# Designing a nanobody against an antibiotic biosynthesis monooxygenase

The target is an antibiotic biosynthesis monooxygenase from Spirosomataceae, possibly a single domain of it: MITLIATITAKKDAVEAVKAALLNLVKHTIEEPGNIQYVLHQEIENPNIFRFYEQFKDQAAFEYHGQQPYIKAMASNAHLMEKPTVLTFLDLV

The starting binder is a 125-residue nanobody (VHH): QVQLQESGGGLVQAGGSLRLSCAASGGRFFNTLMGWFRQAPGKEREFVAASEWYFGQTYYADSVRGRFTISRDNAKNTVYLEMNSLKPEDTAVYYCAAGRGSRDAFGDEKGYDFWGQGTQVTVSS

In silico complex, binder last:
């Protein structure tokens, strides 16, 4: 099982555009056979910061997710981002 | 053990082109951010370009924007730097770098956990 938090930091003038794009990813990702969870949060104090809690069955499922058209389409949104997406992989304790 | 192997460096005339490659092997989840830095003699190492794995987004230093193109082949865990319109000022050792995440800007070396040994690029006038 692959568990991670993805942190996305939008430019302050792009918060609504980024939120809409990320919600579209939720819609598609939850239909993936290997997706267990894909939950989007927005920080209360810093609303330009979004966090995904993501779980996939295995490494192959995570790689499949990364190859999907809706993920690849996010490349065109680089100009909306303040910082690179940060992935924090987690183990269950 | 994550290992990064650069290739493609060499000598080229000003205005010429080179393509650098960096193949990554070993480790787990190490390559969510891959990029290139360079260090000229007597200067600090500086950011050149980075490619982010999750969304495939690319980023460039202002000094190379429009002349250099970073790309990656996720199936091969390889990142490429196509360098066009080369100038003598581009002469440096080019380092491939990889990391599992960055807290700050793309050009922050702290976001890169693993480094290659470097490949020399020399641009003659």
């Amino acid at each position: 099982m692959i568990t991670l938090i993805a942190t996305i930091t939008a430019k302050k003038d792009a918060v609504e555009a980024v939120k809409a794009a990320l919600l579209n990813l939720v819609k598609h990702t939850i239909e993936e056979p290997g997706n267990i969870q894909y939950v989007l949060h927005q920080e209360i104090e810093n609303p330009n910061i979004f966090r995904f809690y993501e779980q996939f069955k295995d490494q192959a499922a995570f790689e499949y997710h990364g190859q999907q058209p809706y993920i690849k389409a996010m490349a065109s949104n680089a100009h909306l981002m303040e910082k690179p997406t940060v992935l924090t992989f987690l183990d269950l304790v | 053990q994550v290992q990064l192997q650069e290739s493609g460096g060499g000598l080229v005339q000003a205005g010429g082109s080179l393509r650098l490659s960096c193949a990554a092997s070993g480790g787990r989840f190490f390559n969510t951010l891959m990029g290139w830095f360079r260090q000229a003699p007597g200067k600090e190492r500086e950011f050149v370009a980075a490619s982010e794995w999750y969304f495939g987004q690319t980023y460039y230093a202002d000094s190379v924007r429009g002349r250099f193109t970073i790309s990656r082949d996720n199936a091969k865990n390889t990142v490429y730097l196509e360098m066009n319109s080369l100038k003598p000022e581009d002469t440096a050792v080019y380092y491939c770098a990889a990391g599992r995440g960055s807290r700050d800007a793309f050009g922050d070396e702290k976001g890169y956990d693993f480094w290659g040994q470097g490949t020399q690029v020399t641009v003659s006038s």

The site combines a helical region of the target, including L25, F62, H65, I71, M74, A75 and A78, with strand residues such as I8, Y38, E54, V86, L87 and F89, and a loop from M81 to T85. Residues are numbered sequentially along each chain, without an antibody numbering scheme.

All structures here are computed models, and all binding outcomes are predictions drawn from them rather than measurements. Each step changes the nanobody and compares it with the parent, the best design so far.

## Step 1: F55K and D104F

In the binder's CDR2, F55 lies against target I8, L25, I71 and M74 and shares a backbone hydrogen bond with A75. Binder D104, in CDR3, only grazes target K83 and P84.

With both changed, the design is expected to be a much weaker binder and is dropped. No reliable pose emerges. Placing a charge among hydrophobic side chains is a plausible cause, though D104F may contribute.

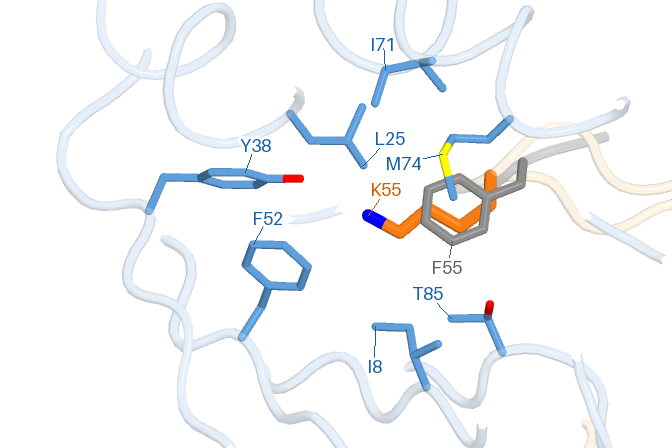
F55K near target I8, L25, I71 and M74, with the old side chain gray, the new one orange and target residues blue. In every panel, a dashed line is a polar contact in that particular model; the text follows the consensus of the predictions, so the two can differ.

## Step 2: T32Q, T58G and F106W

Binder T32, in CDR1, rests on target L87. T58, in CDR2, brushes target A78, and F106, in CDR3, covers target K83 and P84.

The modelled interaction gets stronger, making this the parent. Q32 retains the L87 contact and hydrogen-bonds to its backbone, G58 remains marginal, and W106 sits on P84. Binder E52 and W53 now meet target P84 and L87, respectively, and binder Y59 bonds to the K83 backbone. Glutamine's longer reach may help, but the changes cannot be credited separately.

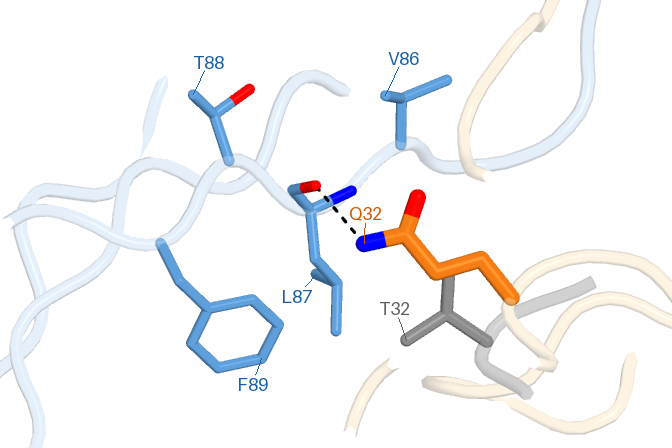
T32Q beside target V86, L87, T88 and F89.

## Step 3: F55Y

In this parent, binder F55 contacts target L25, I71, M74 and T85.

Adding a hydroxyl is predicted to diminish binding, so phenylalanine stays. Y55 touches the same residues, which leaves the contacts uninformative. The hydroxyl may be costly to bury in a largely nonpolar pocket.

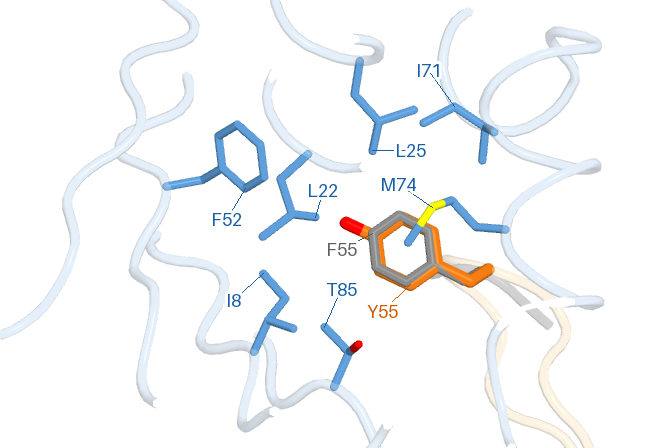
F55Y among target L25, I71, M74 and T85.

## Step 4: D108E

Binder D108, in CDR3, has no consistent contact with the target.

The change is predicted to be advantageous and is carried forward. E108 keeps the negative charge and likewise stays off the target, so the contacts do not explain the gain.

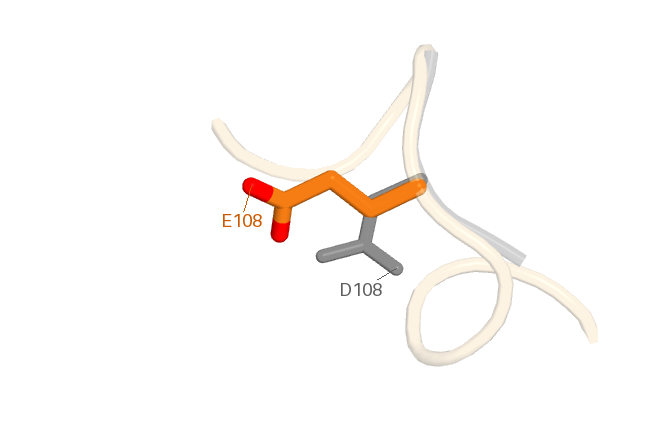
D108E, with no target residue near enough to be drawn.

## Step 5: F55M and R103L

Binder F55 sits against target I8, L25, I71, M74 and T85. Binder R103, in CDR3, touches target T7, K83 and V86 and hydrogen-bonds to T9, with its positive charge close to that of K83.

This pair is predicted to be severely damaging and is discarded. The model finds no dependable pose. Flexible methionine may substitute poorly for a rigid ring, and leucine cannot make arginine's hydrogen bond; either could matter.

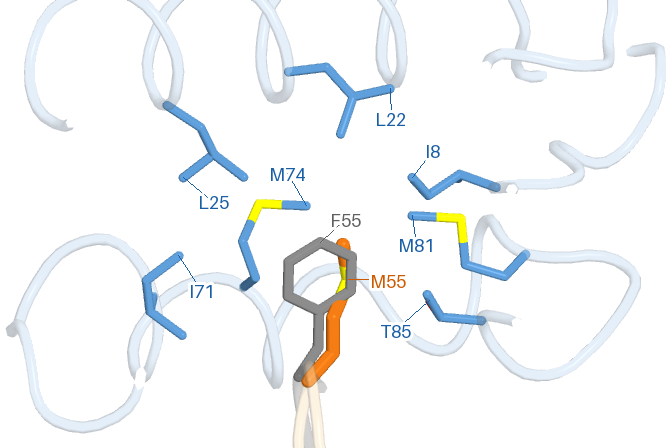
F55M among target I8, L25, I71, M74 and T85.

## Step 6: S102P

Binder S102, in CDR3, lightly touches target P84 and V86.

The proline variant is predicted to bind more weakly, and the parent stands. P102 has no lasting contact. Binder Y59 and W106 pick up target M81 and K83, respectively, but binder F55 loses target T85, and binder R103 leaves both its T9 hydrogen bond and its position near the K83 charge. Proline's constrained backbone may reshape the loop.

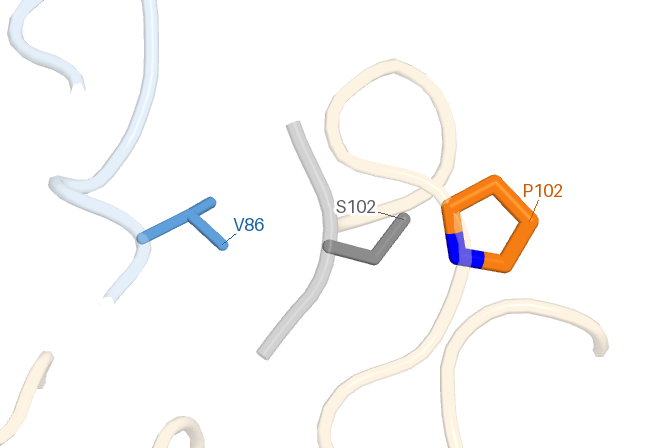
S102P next to target V86.

## Step 7: W53Y and G107L

Binder W53, in CDR2, leans on target F62 and L87, while G107, in CDR3, makes no regular contact.

Together the changes are predicted to boost binding, and both enter the parent. Y53 preserves the same contacts, L107 stays off the target, and binder Y59 gains target M81. A smaller aromatic ring apparently suffices here, but the source of the gain is unclear.

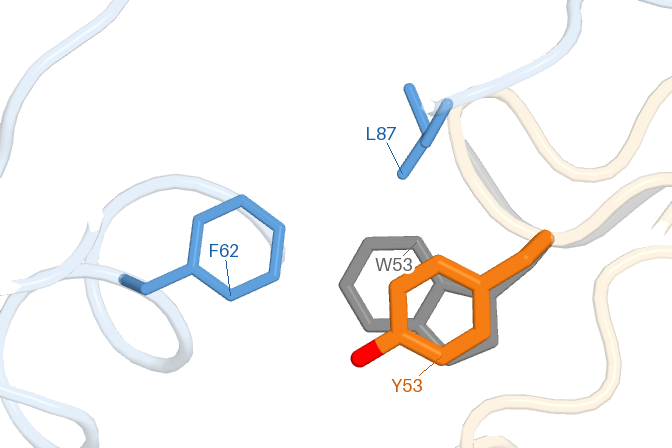
W53Y against target F62 and L87.

## Step 8: F30I and Q57S

Binder F30, in CDR1, lies on target F89. Binder Q57, in CDR2, touches target A75, A78 and M81 and hydrogen-bonds to the M74 backbone.

The result is expected to be a stronger binder and becomes the parent. I30 still meets F89, while S57 keeps only A78. Binder E52 now rests against target T85 and hydrogen-bonds to its side chain and backbone. Other contacts lapse: binder F55 with target T85, Y59 with the K83 backbone, and R103 with T7. A shorter residue at 57 may let CDR2 settle so that E52 engages, although F30I could also contribute.

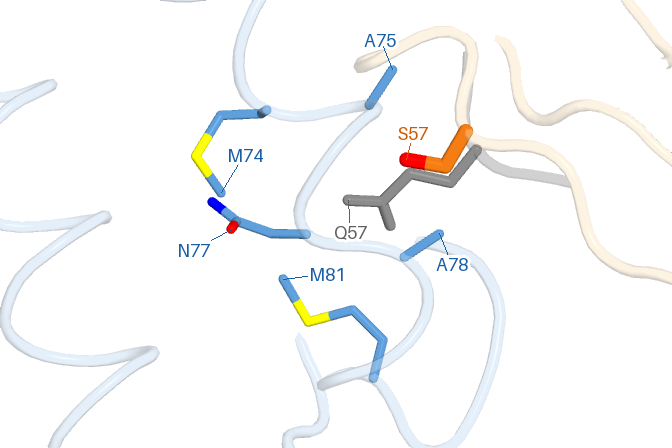
Q57S near target M74, A75, A78 and M81.

## Step 9: F55L

Binder F55 is nestled among target I8, L25, I71 and M74.

With leucine, the modelled interaction gets much weaker, and the change is rejected. L55 keeps I8 and M74 and forms a backbone bond with A75, but misses L25 and I71. The interface also shifts. Binder Q32 moves its hydrogen bond from target L87 to T85, I30 leaves F89, and E52 packs less against T85, while binder Y53 and G101 reach target G66 and L87, respectively. Hydrophobicity alone seems insufficient: the pocket probably needs the ring's size and shape.

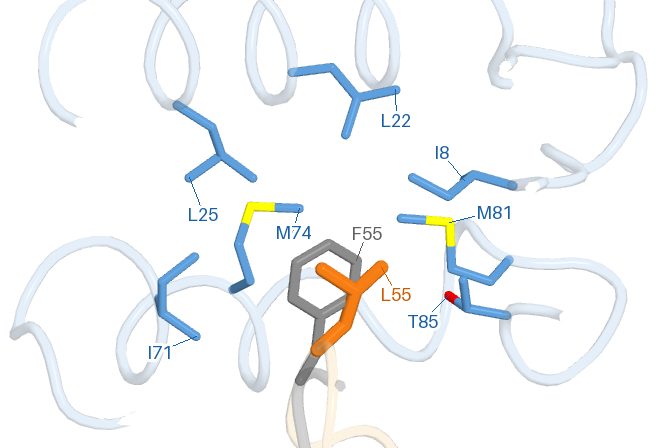
F55L among target I8, L25, I71 and M74.

## Step 10: S57E

Binder S57 contacts only target A78.

Glutamate is predicted to be damaging, so serine remains. E57 extends to target A75 and M81 as well, and binder F55 regains target T85, but binder E52 loses its packing and hydrogen bonds with T85. This roughly reverses step 8, suggesting that a long side chain at 57 comes at the expense of E52's bonds. The added charge may also hurt.

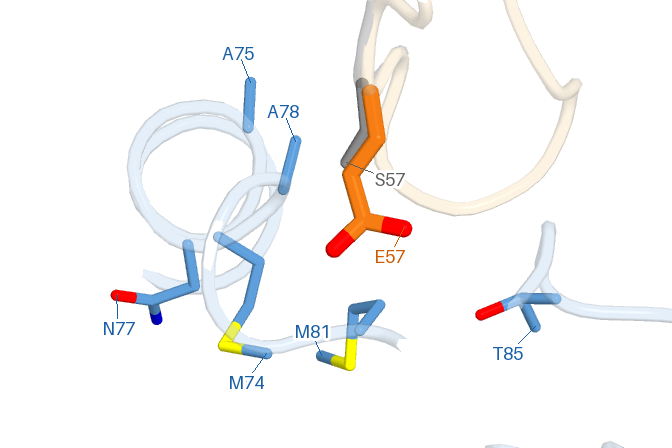
S57E near target A75, A78, M81 and T85.

## Step 11: R28S and E109P

Neither binder R28, in CDR1, nor E109, in CDR3, steadily touches the target.

The variant is expected to be a weaker binder and is set aside. The new residues make no steady contact either, yet binder N31 replaces Q32 in touching target L87 and bonding to its backbone. The changes may act indirectly through loop shape.

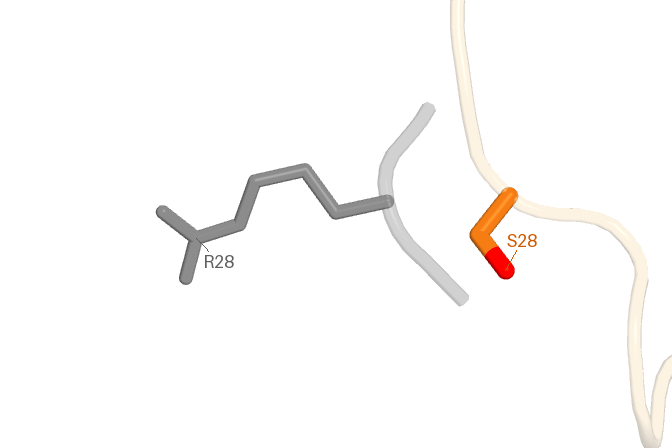
R28S, with no target residue within drawing range.

## Step 12: F55Y, G56N and S57T

In CDR2, binder F55 meets target I8, L25, I71 and M74, G56 skims A75, and S57 touches A78.

The combination is predicted to diminish binding sharply and is not kept. Y55 exchanges I8 for T85, N56 still only skims A75, and T57 adds A75. Binder Y54 loses its packing against target E54. F55Y was already unfavorable alone; replacing glycine or adding a branch at 57 may further strain the loop.

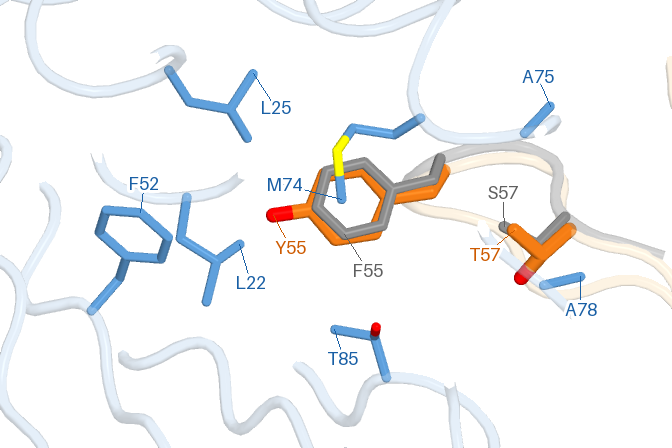
F55Y and S57T near target L25, M74, A75, A78 and T85.

## Step 13: Y53E and Y54S

Binder Y53 rests on target F62. Binder Y54, also in CDR2, contacts target A6, E54, H65, T85 and L87, with hydrogen bonds to Y38, E54 and H65.

This design is predicted to bind far more weakly, leaving the parent in place. E53 has no stable contact, and S54 retains only T85 and L87. Binder I30 and E52 also lose packing on target F89 and T85, respectively. Serine is probably too short to reach the polar partners of tyrosine's hydroxyl, though losing the neighboring ring may share the blame.

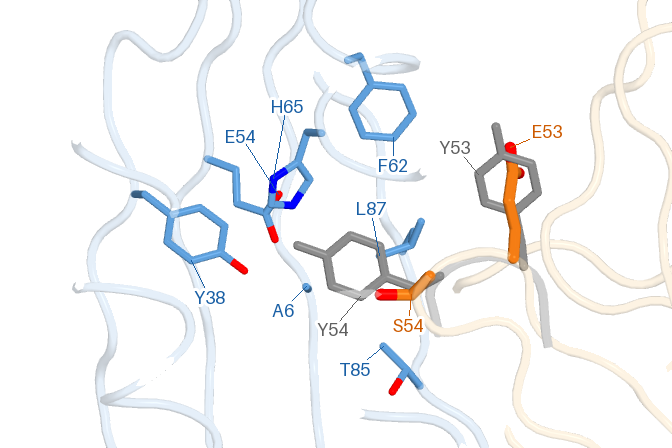
Y54S and Y53E near target Y38, E54, F62, H65, T85 and L87.

## Step 14: G101V and S102A

In CDR3, binder G101 just brushes target V86, and S102 has no persistent contact in this parent.

These changes are predicted to be advantageous and are adopted. V101 makes no steady contact, while A102 settles against V86. A methyl group suits that nonpolar neighbor without proline's backbone constraint, but valine might also help by stiffening the loop.

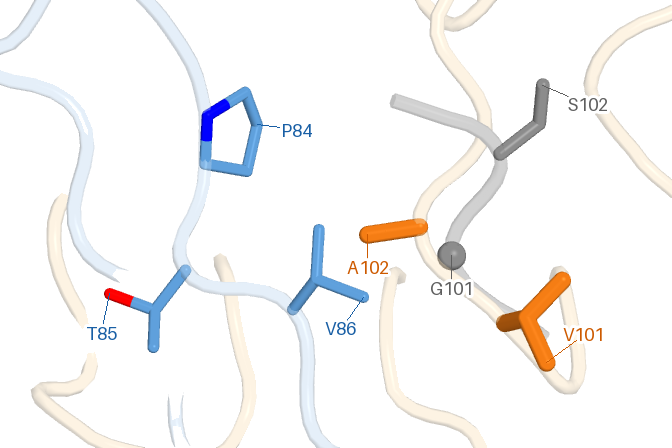
S102A and G101V beside target P84, T85 and V86.

## Step 15: I30V and Y59N

Binder I30 touches target F89, and binder Y59, in CDR2, spans target A78, K83 and P84.

The modelled interaction gets weaker, so neither change is retained. V30 still reaches F89, whereas N59 merely grazes P84. Losing the broad aromatic surface is the likelier cause, though it is not tested alone.

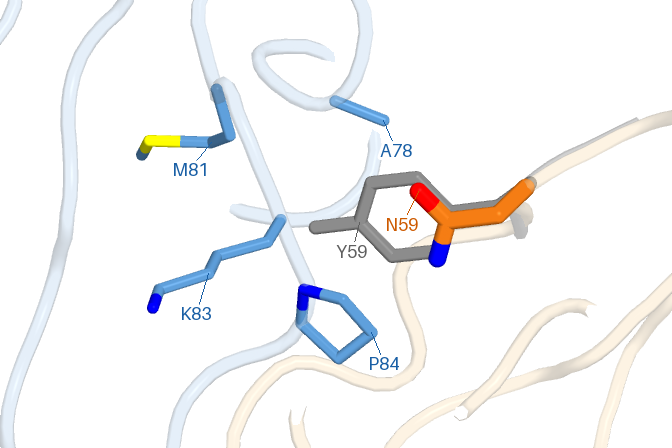
Y59N near target A78, M81, K83 and P84.

## Step 16: Q32F and Y59E

Binder Q32 lies against target L87 and bonds to its backbone, while binder Y59 covers target A78, K83 and P84.

The pair is predicted to be highly damaging and is dropped. Neither new residue holds a contact, despite the positive K83 nearby for glutamate. Binder Y53 gains target L87, but binder E52 loses its T85 hydrogen bonds and W106 leaves K83. Phenylalanine's side chain cannot hydrogen-bond, and glutamate lacks a ring, so both changes plausibly contribute.

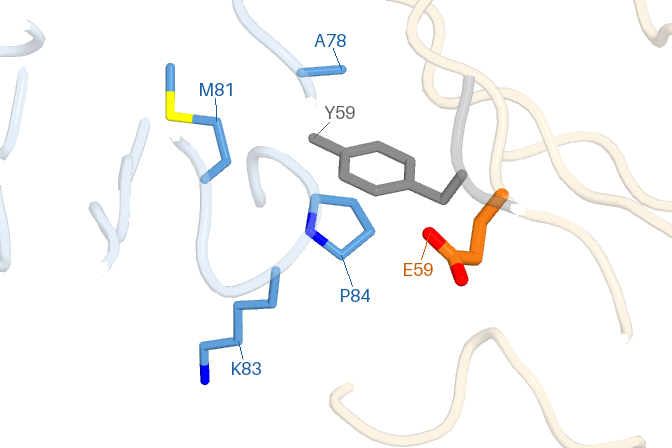
Y59E near target A78, M81, K83 and P84.

## The final design

The best design comes from step 14: QVQLQESGGGLVQAGGSLRLSCAASGGRFINQLMGWFRQAPGKEREFVAASEYYFGSGYYADSVRGRFTISRDNAKNTVYLEMNSLKPEDTAVYYCAAGRVARDAWLEEKGYDFWGQGTQVTVSS

It carries F30I, T32Q, W53Y, Q57S, T58G, G101V, S102A, F106W, G107L and D108E. It is predicted to bind far more tightly than the starting nanobody, and its interface is modelled with confidence.

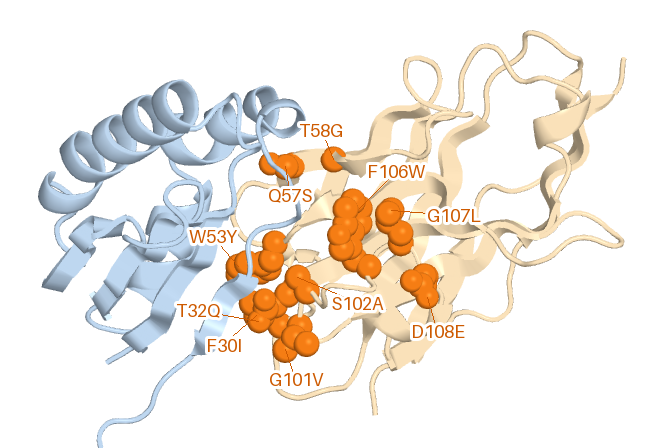
The whole final complex, with the target pale blue, the binder pale orange and side chains that differ from the start as orange spheres.

## What this target wants from a binder

The predictions favor an interface centered on CDR2. The clearest preference is for phenylalanine at binder position 55, in the pocket of target I8, L25, I71 and M74. Beside it, binder Y54 supplies a ring and a hydroxyl that reaches target Y38, E54 and H65. Aromatic residues also appear favored at binder 53, against target F62, and at 59 and 106, over target K83 and P84, though this evidence comes from combined changes.

Along the target's T85 to F89 stretch, the favored design pairs hydrogen bonds with nonpolar packing: binder E52 with T85, A102 with V86, Q32 with L87, and I30 with F89. A small serine at binder 57 seems to accommodate this arrangement, and binder D104 forms a salt bridge with target K83.

The models argue against replacing binder F55, even with tyrosine or leucine, and against glutamate at 57, proline at 102, or small or charged substitutes for the CDR2 tyrosines.